Nanobody mutations against a Flavobacteriales carboxypeptidase regulatory-like domain

A surface crowded with carboxylates is awkward to bind, because each one that is covered gives up water and needs a polar partner in return. The site on this target, a carboxypeptidase regulatory-like domain-containing protein from Flavobacteriales, mixed such acidic groups with exposed aromatic rings and a lysine. All structures and binding effects described here were computed, and none was measured.

Target sequence: MSQNSCEPQYISNSRVYAEGNISSVERADIAVKLFADDILISETVTNRDGNFALGGPGTSGEKTLYFNRKIISFNTSNKDCSLSYDSLSIILPAKNTSYKFPQIVLEQ

Starting nanobody: QVQLVESGGGLVRTGGSLRLSCAASGSLSILNSVKWYRQAPGLQREWIATIYAGGRTGYASSVEGRFTGSRENEETVYLYLNNLEPEDTAVYYCEVFSPEEEESYWGQGTQVTVSS

Numbering runs sequentially along each chain, without an antibody scheme. Each candidate was made from the best design so far, called the parent, and compared with it.

Candidate 1, E102K, had far lower predicted affinity. In CDR3, E102 had formed a salt bridge with target K33 while lying close to target E43. With lysine there, the complex could not be modelled reliably, perhaps because the new positive charge was repelled by target K33.

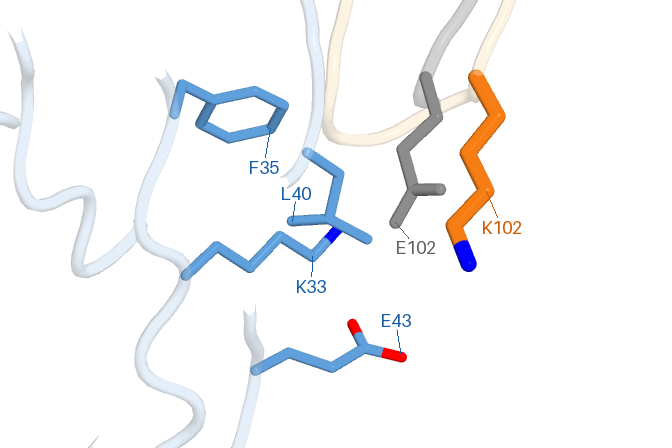
E102K laid onto the parent's pose near target K33 and E43, with the old side chain gray, the new one orange and target residues blue. Dashes in these pictures mark polar contacts in a single prediction; a bond that most other predictions lack is treated as absent in the text.

Candidate 2 carried S33D in CDR1 and gave a large predicted loss. The serine had hydrogen bonded to target D38, and the mutant found no convincing placement. Aspartate probably turned that pairing into a repulsion between carboxylates.

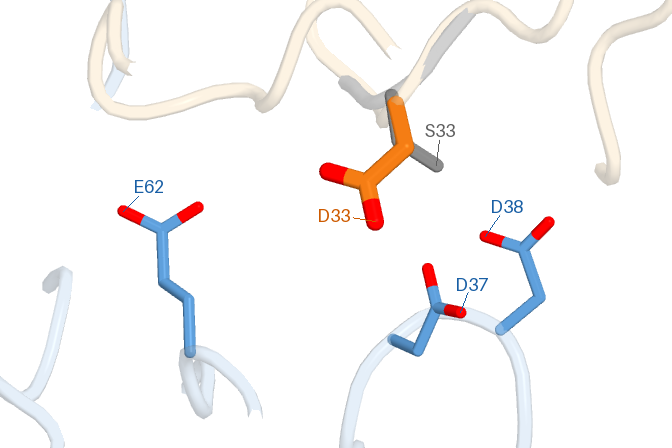
S33D laid onto the parent's pose, with target D37, D38 and E62.

With Y52H in CDR2, candidate 3, predicted affinity rose. The tyrosine had only grazed target D37 and E62, whereas histidine hydrogen bonded to D37, and the backbone of binder A53 gained a hydrogen bond to target E62. The smaller ring may have let the loop settle against these acids. This became the parent.

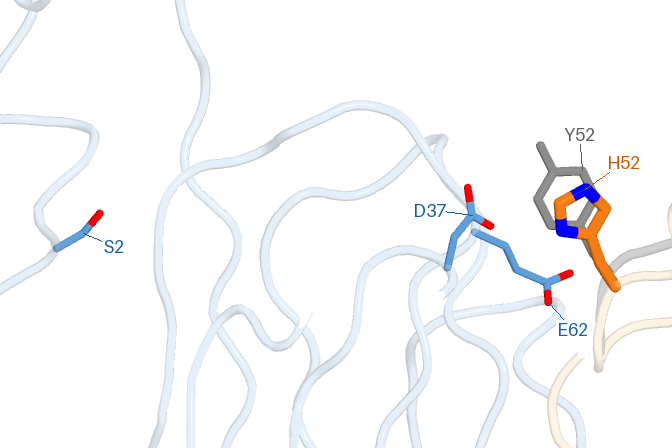
Y52H with target D37 and E62.

Predicted affinity fell sharply for candidate 4, G54E. The backbone of this CDR2 glycine had hydrogen bonded to target E62. No reliable complex emerged with glutamate, which plausibly brought both bulk and like charge too near that partner.

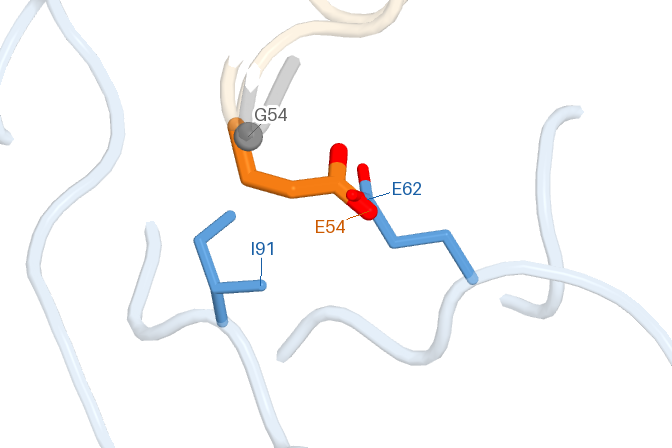
G54E laid onto the parent's pose, with target E62 and I91.

Candidate 5, A53H/E100T, was a large predicted loss. In the parent, the A53 backbone bonded to target E62, while E100 in CDR3 made a backbone hydrogen bond to target K33 and rested against target Y66. The mutant's placement was uncertain, and the loss could not be assigned to either mutation.

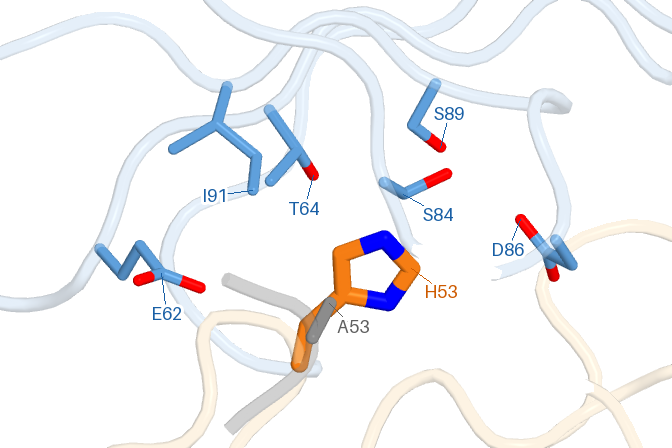
A53H with target E62, T64, S84 and I91.

Candidate 6, A53T/P99A, left predicted affinity about unchanged. T53 kept the backbone bond to target E62 and added packing against target T64 and I91. In CDR3, A99 preserved the proline's backbone bond to target K33 and its contacts with target F35 and Y66. Both mutations seemed tolerated, although opposing effects could have cancelled. The parent stayed.

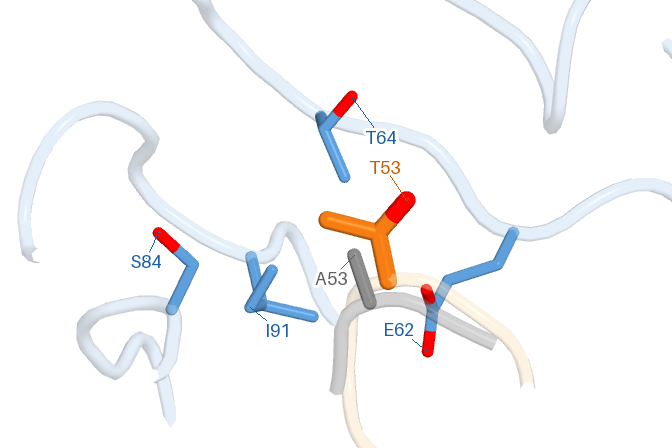
A53T with target E62, T64 and I91, the parent laid onto the new pose.

For candidate 7, F97H in CDR3, predicted affinity was much lower. The phenylalanine had lain against target F35 and D38, and histidine gave no dependable binding geometry. A smaller, more polar ring was probably a poor substitute against the target's phenyl group.

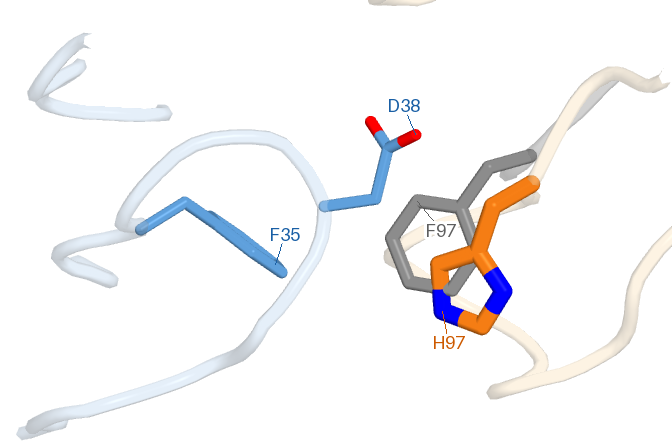
F97H with target F35 and D38.

Candidate 8, G54S, brought a predicted gain. Serine kept the backbone bond to target E62, added a side-chain hydrogen bond to it, and packed against target I91. Elsewhere, binder K35 and R56 gained salt bridges to target E7 and E62 respectively, and binder E74 met target Y85. A small, neutral hydrogen bond donor appeared to suit the space beside the carboxylate. The parent now carried Y52H/G54S.

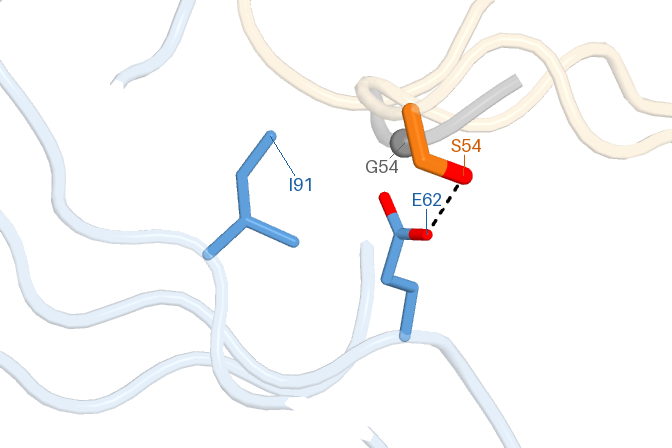
G54S with target E62 and I91, the previous parent laid onto the new pose.

Predicted affinity fell with candidate 9, S54N/E100Y. N54 still touched target I91 but exchanged the bonds to target E62 for one to target S82. Y100 kept packing against target N68 but lost the hydrogen bonds to target K33, Y66 and N68. Binder K35 also lost target E7, and framework W47 lost target S5 and P8. New contacts from binder A53 and E102 apparently did not compensate, and the mutations' separate shares were unknown.

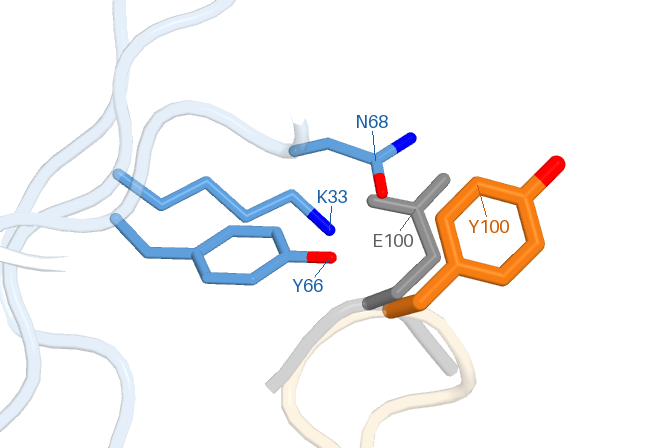
E100Y with target K33, Y66 and N68.

Candidate 10 combined L31F/P99L, for a large predicted loss. L31 in CDR1 had contacted target D86, and P99 had sat against target F35 and Y66 with its backbone bonded to target K33. Either larger side chain might have crowded the interface, but there was no trustworthy model in which to check.

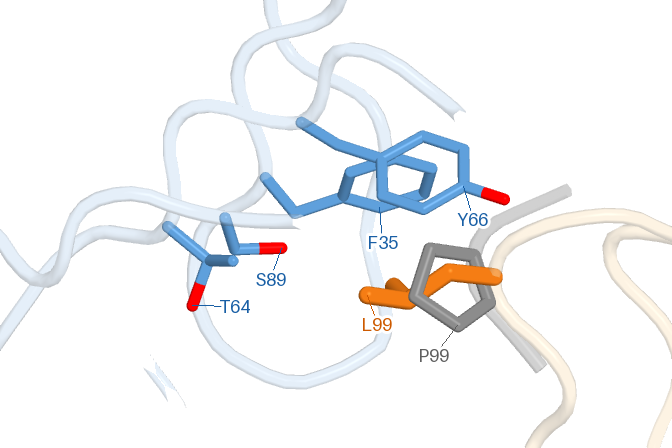
P99L with target F35, T64, Y66 and S89.

S54D, candidate 11, lowered predicted affinity. Aspartate put a negative charge beside target E62, where serine had hydrogen bonded, and bonded to target S82 instead. The binder shifted, gaining contacts with target Y85 and F35 but losing its K35 salt bridges and the bond from its S29 to target D86. Repulsion at one position seemed to have disturbed the wider interface.

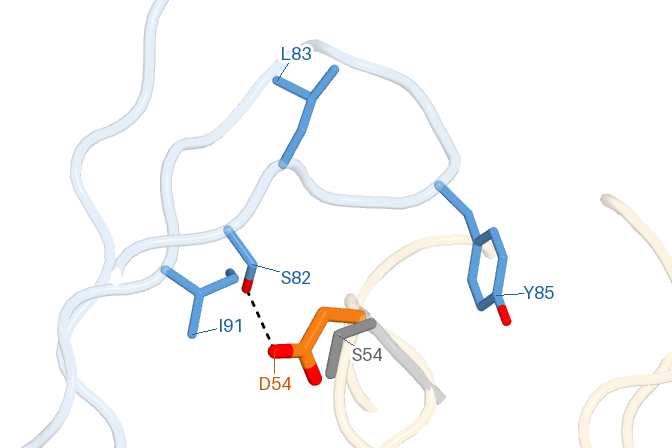
S54D with target S82, Y85 and I91, the parent laid onto the new pose.

Candidate 12, K35L/H52Y, had much lower predicted affinity. It removed the CDR1 lysine's salt bridges to target E7 and D38 along with the histidine's bond to target D37, and no clear binding mode remained. Tyrosine had already ranked below histidine at position 52, so the cost of losing the lysine, though chemically plausible, was not isolated.

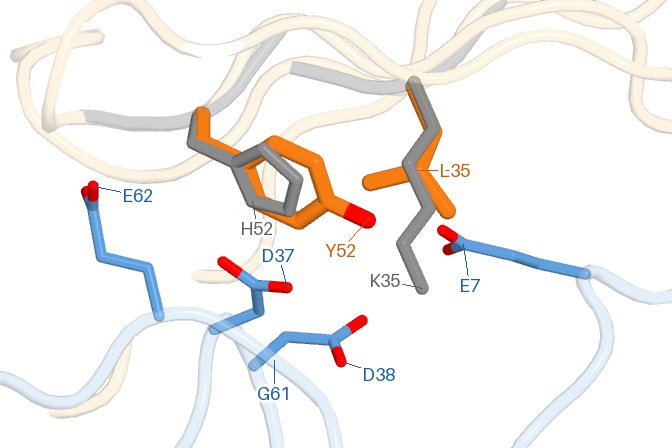
K35L/H52Y laid onto the parent's pose, with target E7, D37, D38 and E62.

Candidate 13, E102D, gave a predicted loss. Glutamate had reached target K33, whereas aspartate made no lasting contact with the target. The shorter acid may have kept the cost of a negative charge near an acidic surface without a salt bridge to offset it.

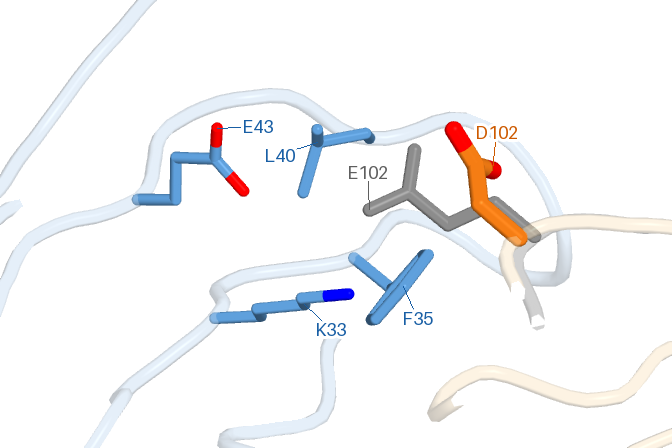
E102D with target K33, F35, L40 and E43.

Predicted affinity fell steeply in candidate 14, N32E/F97Y. N32 in CDR1 had only brushed target T64, while F97 had packed against target F35 and D38. The mutant could not be placed with confidence. The added charge, the added hydroxyl or both could have been responsible.

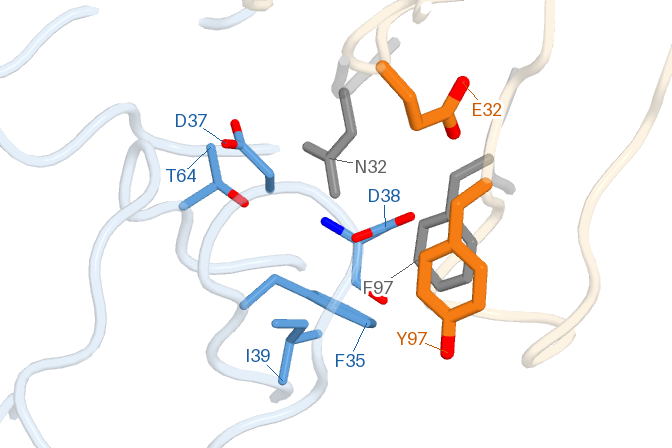
N32E/F97Y laid onto the parent's pose, with target F35, D37, D38 and T64.

Candidate 15, T50V/E102D, was a large predicted loss. Valine removed the CDR2 hydroxyl that had bonded to target E7, aspartate shortened the partner of target K33, and no reliable complex was found. Since E102D alone had cost less, the threonine's hydrogen bond probably mattered.

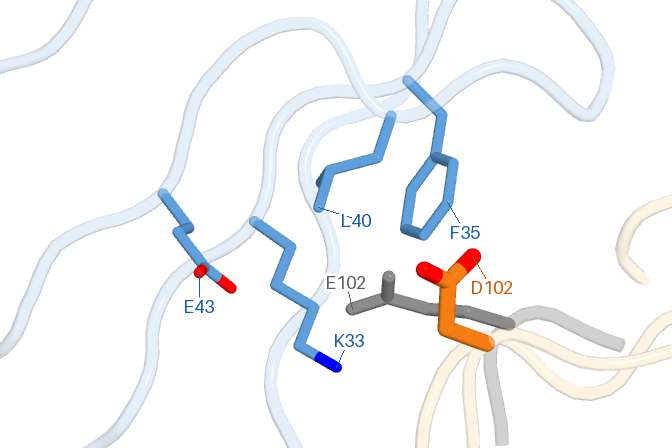
E102D from the double mutant, with target K33 and E43.

With candidate 16, S33V/G58S, predicted affinity rose greatly. S33 in this parent packed against target D37, and valine did the same. In CDR2, G58 had no persistent contact, and serine only skimmed target E7. Binder S29 lost its bond to target D86. These contacts did not explain the gain. Better filling or a steadier loop shape was possible, but neither mutation could be credited alone. Both were carried into the new parent.

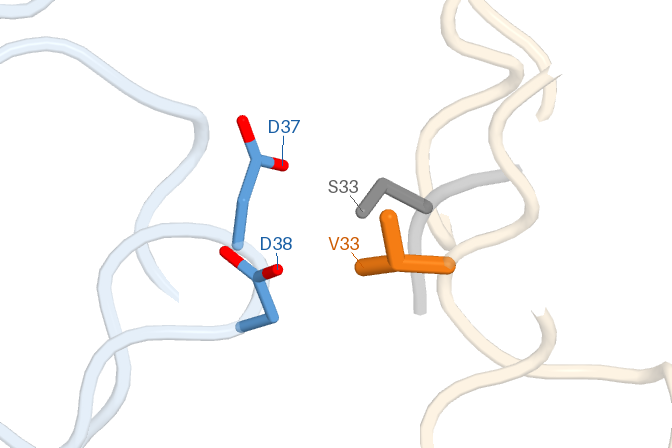
S33V with target D37 and D38.

Candidate 17, A53R, made no appreciable difference to predicted affinity. Arginine kept the backbone bond to target E62 and added packing against target T64, hydrogen bonds to target S84 and S89, and a salt bridge to target D86. The cost of ordering and desolvating a long side chain may have offset these contacts. Alanine was retained.

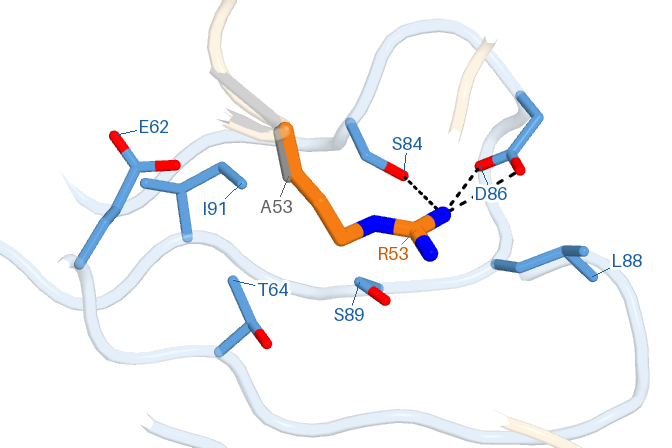
A53R with target E62, T64, S84, D86 and S89.

Predicted affinity was far lower for candidate 18, S54Y. Tyrosine lay against target E62 and I91 without serine's hydrogen bonds. Binder K35 lost its bridge to target E7, and binder W47 lost its hold on target S5 and C6. The ring was probably too bulky to let these parts of the interface engage together.

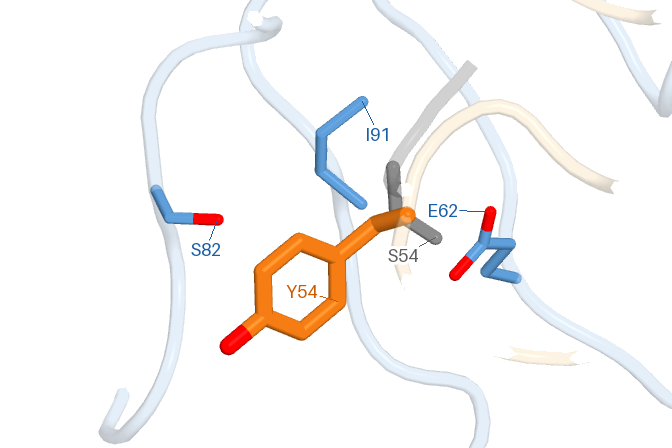
S54Y with target E62, S82 and I91.

Candidate 19, E102A, held predicted affinity about level. Alanine gave up the salt bridge to target K33 and scarcely reached target F35, while binder R71 and E100 lost contacts with target Y85 and N68. Relief of the repulsion from target E43 may have balanced these losses, suggesting that the glutamate offered little net benefit. The parent was kept.

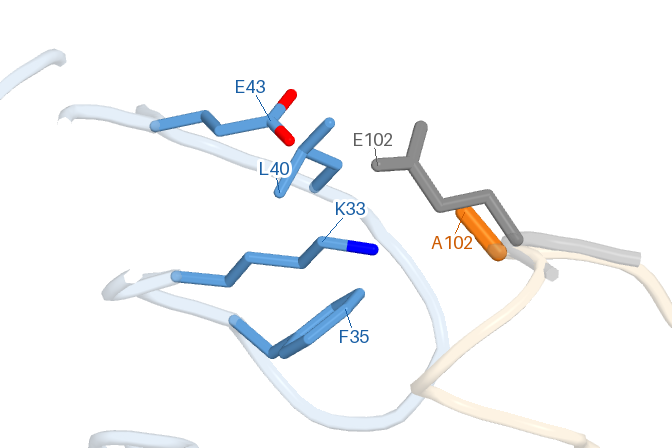
E102A with target K33, F35 and E43.

The best design overall was candidate 16, carrying S33V/Y52H/G54S/G58S, with a confidently modelled interface and far higher predicted affinity than the start.

Final nanobody: QVQLVESGGGLVRTGGSLRLSCAASGSLSILNVVKWYRQAPGLQREWIATIHASGRTSYASSVEGRFTGSRENEETVYLYLNNLEPEDTAVYYCEVFSPEEEESYWGQGTQVTVSS

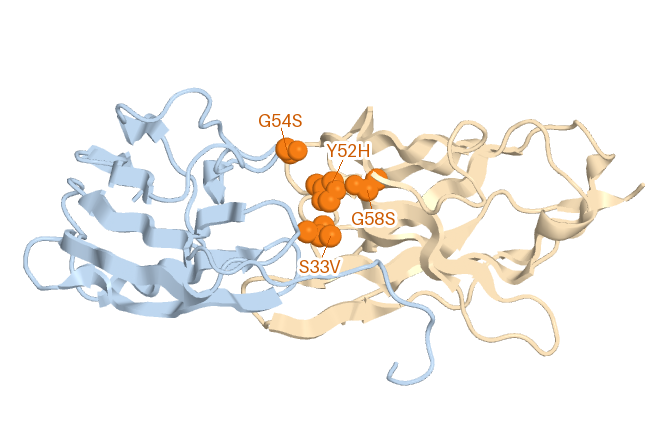
The whole final complex, with the target pale blue, the binder pale orange and side chains that differ from the start as orange spheres.

The predictions favored a binder that met the target's acids with compact hydrogen bond donors: T50 for target E7, H52 for target D37 and S54 for target E62. Salt bridges from binder K35 and R56 accompanied these in the model, and V33 and S58 were favored as a pair. On the target's aromatic patch, the predictions favored phenylalanine at binder position 97 and were compatible with a small residue, proline or alanine, at 99. Backbone bonds from binder positions 99 and 100 to target K33, and from framework R45 and W47 to target S5, also supported the modelled interface.

The predictions disfavored acids at binder positions 33 and 54, a bulky ring at 54, histidine at 97, and lysine or aspartate at 102, where glutamate and alanine served about equally. Extra contacts from position 53 brought no predicted gain. Around this target's carboxylates, they favored small, uncharged side chains that preserved the surrounding hydrogen bonds and salt bridges.